The target was a DUF2513 domain-containing protein from Acetobacter, and the sequence used may represent just one domain of it. The binder was a 71-residue helical miniprotein. All structures and binding effects here are computed predictions and may be mistaken.

Target sequence: MTEISENFSRKMLQLASETANPDFEALDPGHPVEDLDDYIMAHLRHLISAGLIRVGGIQRTSTRRWIYHGPVSLTPAGHLVLD

Starting binder: SDELLSMTERYQVVEDYAAENGLSEEKLDRYWMLVLARIAEIKGLSAEQLIFARISYDEFMDILNDVVANA

Modelled complex:
Amino acid sequence: MTEISENFSRKMLQLASETANPDFEALDPGHPVEDLDDYIMAHLRHLISAGLIRVGGIQRTSTRRWIYHGPVSLTPAGHLVLD
Amino acid sequence: SDELLSMTERYQVVEDYAAENGLSEEKLDRYWMLVLARIAEIKGLSAEQLIFARISYDEFMDILNDVVANA
Repeated sequence: MTEISENFSRKMLQLASETANPDFEALDPGHPVEDLDDYIMAHLRHLISAGLIRVGGIQRTSTRRWIYHGPVSLTPAGHLVLD
Repeated sequence: SDELLSMTERYQVVEDYAAENGLSEEKLDRYWMLVLARIAEIKGLSAEQLIFARISYDEFMDILNDVVANA
């Protein structure tokens, strides 16, 4: 089970505020993780479900992995939380 | 406590409200932002603390109703 990190969430929000095509894989979790892509998607799903980030689309693949498509942006709430 | 809502649970309540009342995406986004700002004010939280703040369902509904009535 992936535990959501406040610090990593804020890093993702900050990067998403800077570009519609953020390179989340460049972010450092600050501790070892088994699968960085899975860690990123757990956080992205969380931020979407919290109404802070939008993406063009998100789906679960047949291999039970999450992927996303299209531009990334912050909602007004997402900008508020960064301040 | 057993009654505390997570951030995602609070957003789901606002999303459901927006769907039930036919609100535009713009209004959904605005109401959600206003609710978060109000929680921060009431609880004395910084913007960064809002992501993980916990609030009871009853307190949250009071805030949401107030935001809706004054928006």

The site was largely helical. In the starting model, binder helix 1 lay against target Ser49 to Leu52. Helix 2 reached target Ala50 and Gly51, the strand residue Arg54, and Pro76, Ala77 and Leu80. Helix 3 met target Val81 and the N-terminal stretch around Glu6 and Arg10.

## Mutant 1: E25R+D29S

E25R+D29S ranked far worse than the starting design. Binder Glu25 and Asp29, on helix 2, had both formed salt bridges with target Arg54, and the mutant could not be placed reliably on the target. Removing both acids while putting a positive charge near an arginine was a plausible cause, though neither change was isolated.

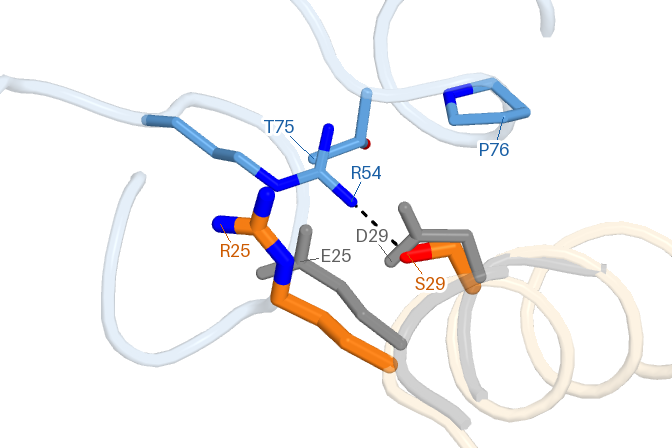
E25R and D29S with target Arg54, Thr75 and Pro76; in close-ups, old side chains are gray, new ones orange and target residues blue. These views use one predicted model apiece and draw its polar contacts as dashes; a bond that most other predictions lack is treated as absent in the text.

## Mutant 2: I51M

I51M was predicted to improve binding and became the running best. On helix 3, binder Ile51 had contacted target Val81, and methionine also reached Leu13 and Leu52. Its longer, flexible chain probably fitted this hydrophobic patch better, although the added contacts did not persist in every later model.

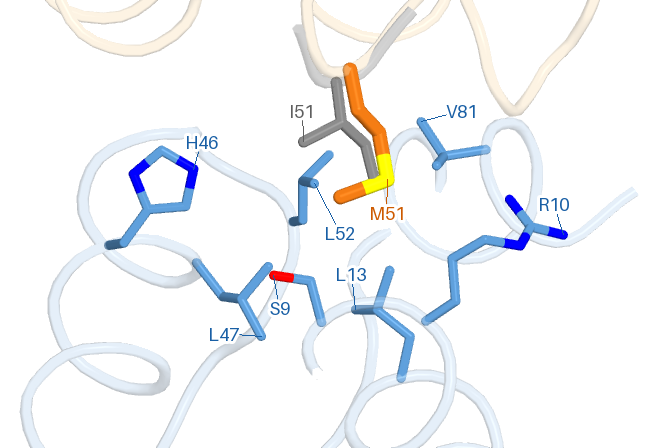
I51M among target Ser9, Arg10, Leu13, His46, Leu47, Leu52 and Val81.

## Mutant 3: L36I+F52H

L36I+F52H ranked level with the running best and was not kept. Binder position 36, on helix 2, traded target Ala77 for Leu80. On helix 3, His52 retained the phenylalanine's contact with target Glu6 but not Ile4, and binder Met51 lost target Leu13. These shifts either mattered little or offset one another.

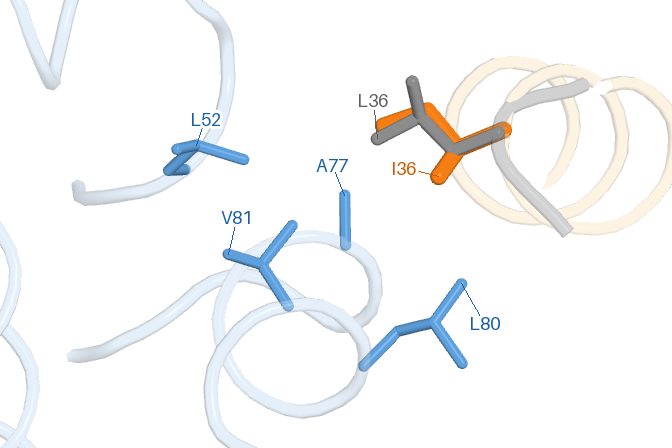
L36I beside target Leu52, Ala77, Leu80 and Val81.

## Mutant 4: D29E+A47L

D29E+A47L underperformed the running best in silico. Binder Glu29 preserved the salt bridge to target Arg54 and added Thr75. On helix 3, binder Leu47 touched target Leu80 and Val81, where alanine had touched Val81 and Asp83. Binder Met7 also lost target Ala50, and Met51 lost Leu13. Either larger side chain might have nudged the binder away from its earlier fit.

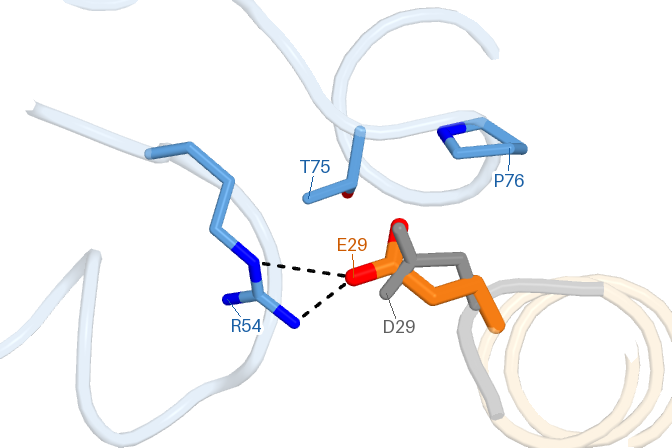
D29E near target Arg54, Thr75 and Pro76.

## Mutant 5: M7L+A37K

M7L+A37K was superior by the score and became the running best. On helix 1, binder Leu7 kept the methionine's contact with target Ala50 but not Leu52. On helix 2, Lys37 lay against target Leu80, which alanine had only grazed, and binder Leu50 gained target Val81. The lysine's long hydrocarbon stem may have helped cover Leu80, but the gain could not be assigned to either change.

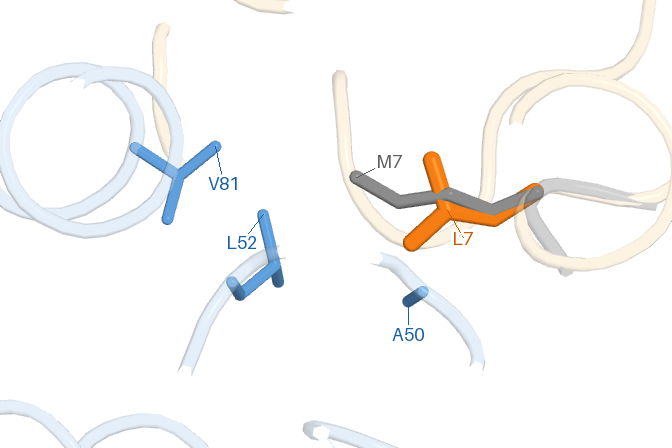
M7L beside target Ala50, Leu52 and Val81.

## Mutant 6: F52S

F52S was expected to enhance affinity and joined I51M, M7L and A37K in the running best. Binder Phe52 had rested against target Glu6, whereas serine hardly reached it, so no new contact explained the gain. A large hydrophobic ring may have been a poor neighbour for this charged edge.

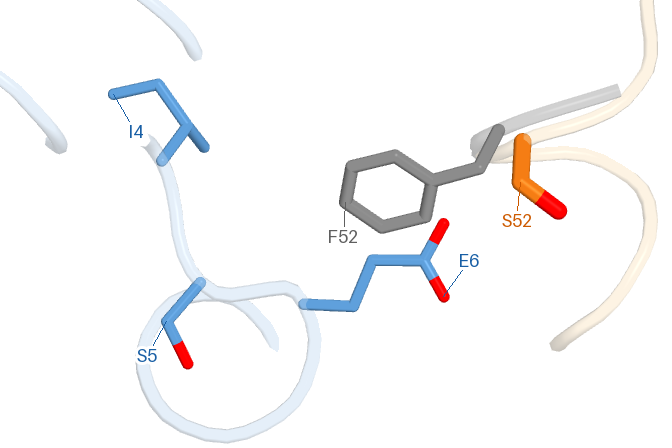
F52S near target Ile4, Ser5 and Glu6.

## Mutant 7: A47N

With A47N, predicted binding was essentially unchanged, and alanine stayed. Binder position 47 moved from target Val81 and Asp83 to Leu80. Binder Met51 regained target Leu52, while Glu48 lost target Arg10. The interface seemed able to accommodate a modest polar side chain here.

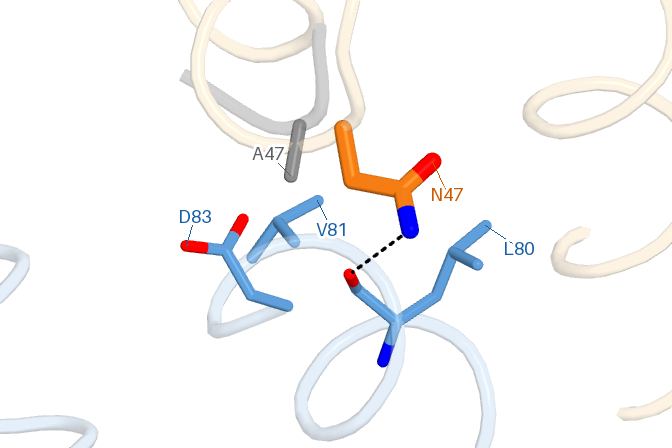
A47N beside target Leu80, Val81 and Asp83.

## Mutant 8: W32F

W32F was predicted to impair binding. Binder Trp32, on helix 2, had hydrogen-bonded to the backbone of target Ala50 while lying against Gly51 and Ala77. Phenylalanine kept the latter contacts but had no ring NH to donate, which probably accounted for the decline. Binder Tyr11 lost target Ser49 and gained a hydrogen bond to Arg54, evidently without making up the difference.

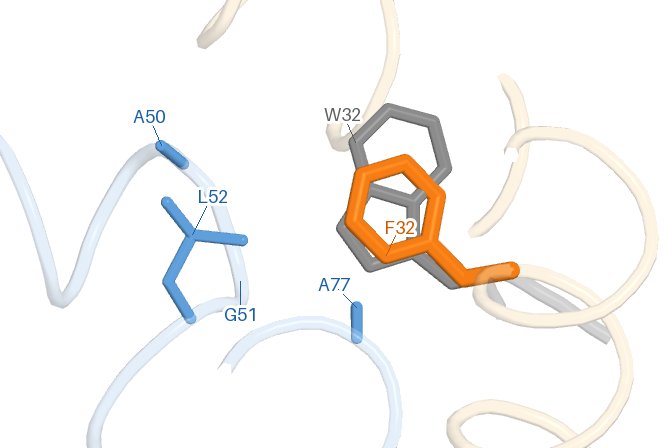
W32F against target Ala50, Gly51, Leu52 and Ala77.

## Mutant 9: L7I+L36K

L7I+L36K was far inferior to the running best by the score, and its placement on the target was uncertain. Binder Leu7 had contacted target Ala50, while Leu36 had sat loosely by Ala77, Leu80 and Val81. A lysine there might have buried a charge among nonpolar residues, and the β-branched isoleucine might have disturbed helix 1. Their effects could not be separated.

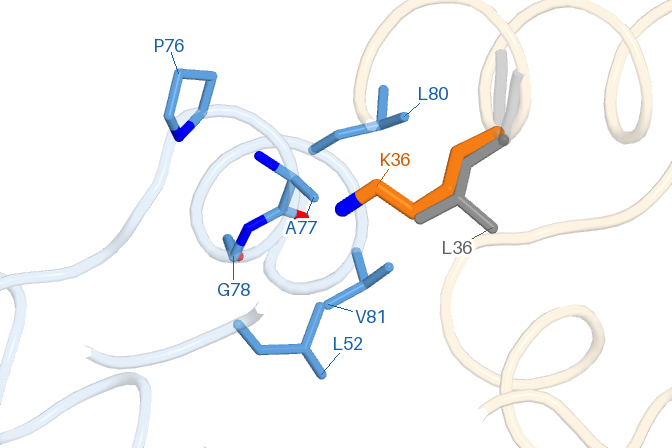
L36K, laid onto the earlier design's pose, with target Leu52, Pro76, Ala77, Gly78, Leu80 and Val81.

## Mutant 10: A47P

A47P neither outperformed nor underperformed the running best in silico and was set aside. Binder Pro47 touched target Val81 and Asp83, as alanine had. Proline often disrupts helices, but it is more easily tolerated near their beginnings, which may have applied here.

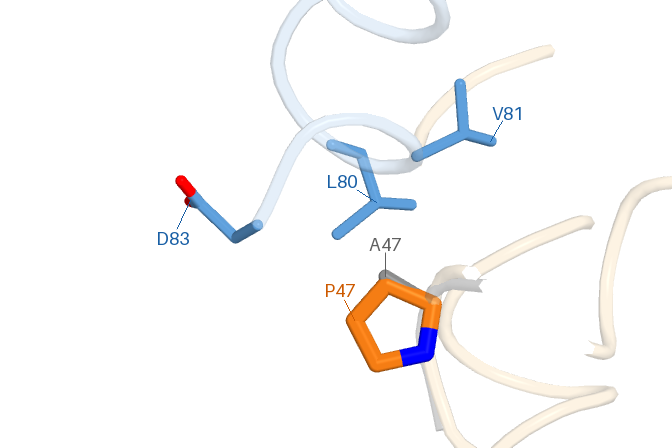
A47P near target Leu80, Val81 and Asp83.

## Mutant 11: E25P

E25P made little difference to the ranking and was not adopted. Binder Pro25 had no lasting contact with the target, so the glutamate's salt bridge to Arg54 appeared dispensable. Binder Asp29 may have been a sufficient partner for that arginine.

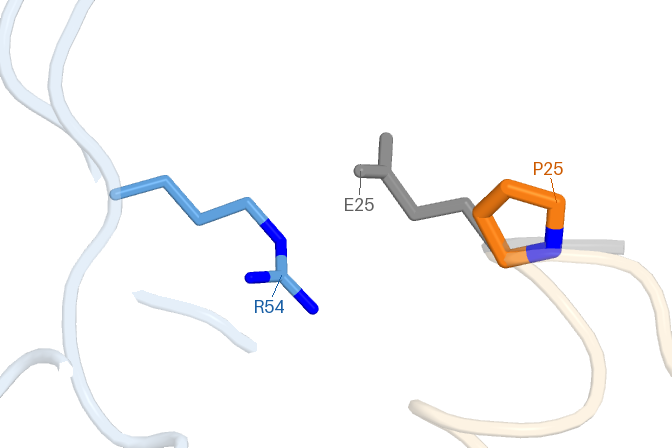
E25P with target Arg54.

## Mutant 12: M51Y

M51Y was expected to reduce affinity. Binder Met51 had contacted target Val81, whereas tyrosine reached Glu6, Ser9, Leu47 and Leu52 and hydrogen-bonded to Ser9 and His46. However, it gave up Val81, as did binder Leu50, and binder Glu48 lost target Arg10. The rigid ring may have displaced helix 3, costing more than its new contacts returned.

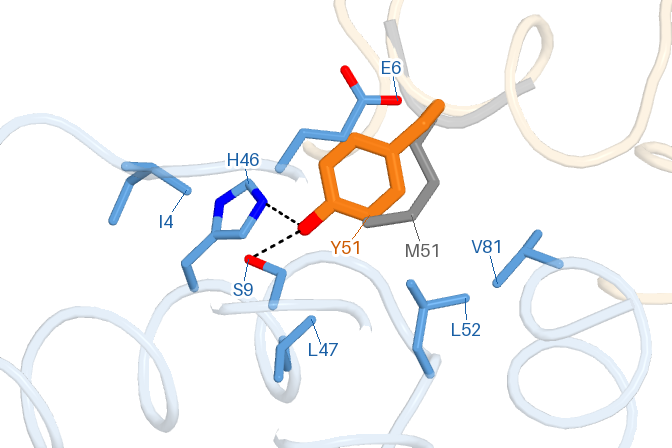
M51Y among target Ile4, Glu6, Ser9, His46, Leu47, Leu52 and Val81.

## Mutant 13: A47G

A47G tied approximately with the running best and was not carried forward. Binder Gly47 only brushed target Arg10, Leu80 and Val81. The alanine methyl's contacts with Val81 and Asp83 therefore seemed to contribute little.

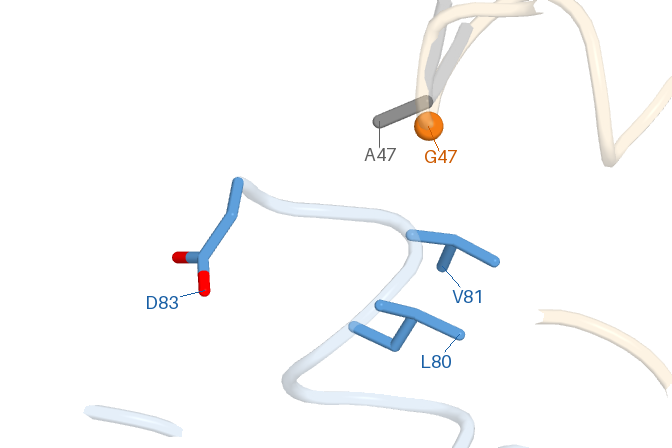
A47G near target Leu80, Val81 and Asp83.

## Mutant 14: T8P+M33V

For T8P+M33V, no clear shift in affinity was predicted, and neither change was kept. On helix 1, binder Pro8 added target His46 to the threonine's contacts with Ser49 and Ala50, while Tyr11 lost Ser49. On helix 2, Val33 retained target Pro76 and Ala77 but lost Leu80, which binder Leu36 picked up. Coverage seemed to be redistributed rather than increased.

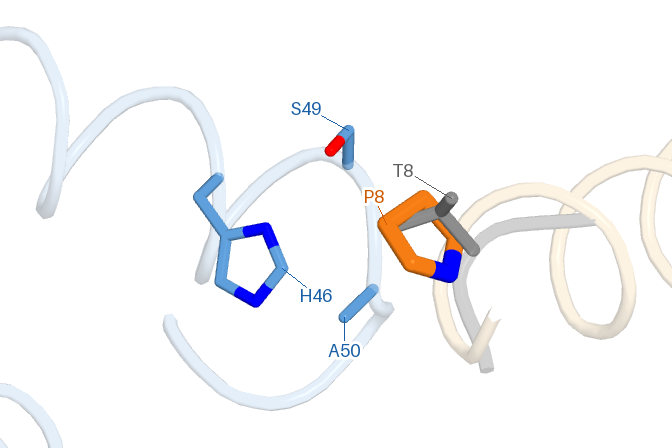
T8P beside target His46, Ser49 and Ala50.

## Mutant 15: R30E

R30E had no appreciable effect on the ranking, so arginine remained. Neither residue at this helix 2 position of the binder touched the target consistently, which probably explained why reversing the charge was tolerated. Binder Leu50 lost target Val81 without an evident cost.

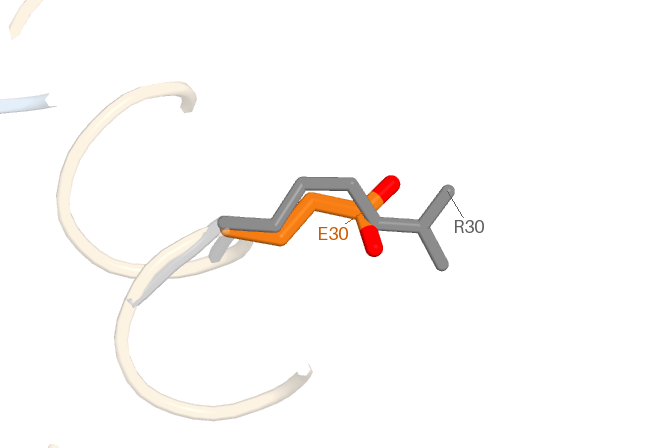
R30E, with no target residue close enough to be drawn.

## Mutant 16: S52E

S52E was on a par with the running best by the score and was not retained. Binder Glu52 contacted target Glu6 more fully than serine had, bringing like charges close, and binder Leu50 again lost target Val81. Water around this edge may have softened the repulsion.

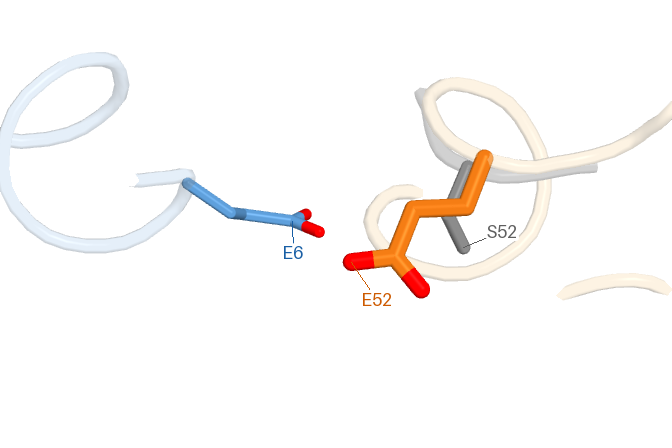
S52E beside target Glu6.

## Mutant 17: T8P+E25I

T8P+E25I performed much like the running best in silico and was not taken further. Binder Pro8 again added target His46, while Tyr11 lost Ser49 and Met51 gained Arg10. Binder Ile25 still leaned against target Arg54 but could not form a salt bridge, further suggesting that an acid was optional at position 25.

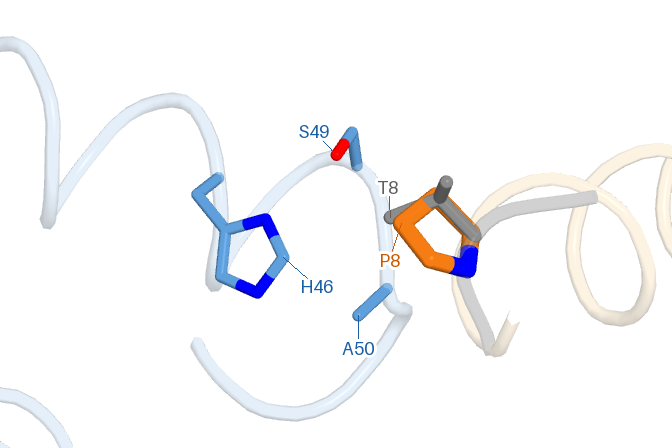
T8P with target His46, Ser49 and Ala50.

## Mutant 18: M33V

M33V alone left predicted binding about where it was, and methionine stayed. This time binder Val33 kept the contacts with target Pro76, Ala77 and Leu80. A shorter hydrophobic side chain was apparently enough for this surface.

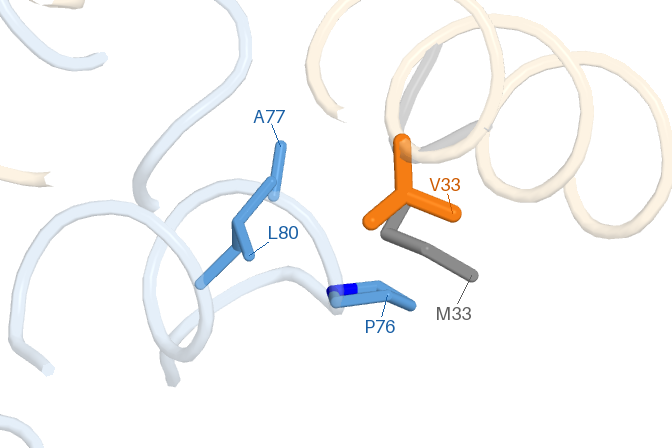
M33V against target Pro76, Ala77 and Leu80.

## Mutant 19: M51Q

M51Q ranked worse than the running best. Binder Gln51 still touched target Val81, though binder Leu50 no longer did. Glutamine resembles methionine in length and flexibility, so its polar amide was the likely drawback in these largely hydrophobic surroundings.

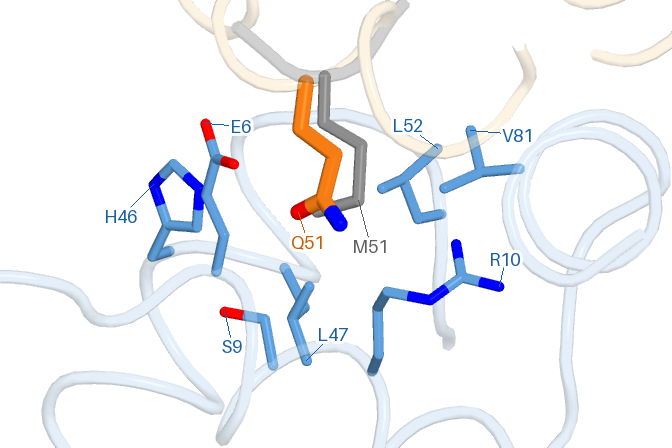
M51Q among target Glu6, Ser9, Arg10, His46, Leu47, Leu52 and Val81.

## Final design and target preferences

The overall best was mutant 6, carrying M7L+A37K+I51M+F52S. It ranked far better than the starting design, and its interface was predicted with confidence.

Final binder: SDELLSLTERYQVVEDYAAENGLSEEKLDRYWMLVLKRIAEIKGLSAEQLMSARISYDEFMDILNDVVANA

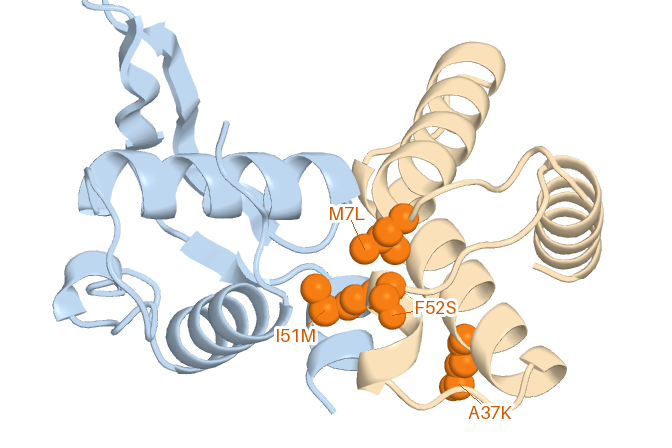
The final complex, with the target pale blue, the binder pale orange and side chains that differ from the start as orange spheres.

The predictions favored a binder that covered the nonpolar surface around target Ala50, Gly51, Ala77, Leu80 and Val81. The clearest preferences were tryptophan at binder position 32, able to hydrogen-bond to the target Ala50 backbone, and flexible, hydrophobic methionine at 51, beside target Val81. Binder Leu7, Thr8 and Tyr11 covered target Ser49 to Gly51, and either methionine or valine served at 33. Binder Asp29 supplied an acid for target Arg54, though its contribution was never isolated.

At the edges, serine or glutamate was preferable to phenylalanine at binder position 52, and positions 25, 30 and 47 tolerated varied replacements. Leu7 and Lys37 were favored only as a pair, and Lys37 was not among the steady contacts of the final model.

The models argued against phenylalanine at binder position 32 and against a bulky ring or polar amide at 51. They also disfavored D29E+A47L and, most strongly, E25R+D29S and L7I+L36K. Those last pairs suggested caution about leaving target Arg54 without an acidic partner or pointing a charge into the patch by target Ala77, Leu80 and Val81.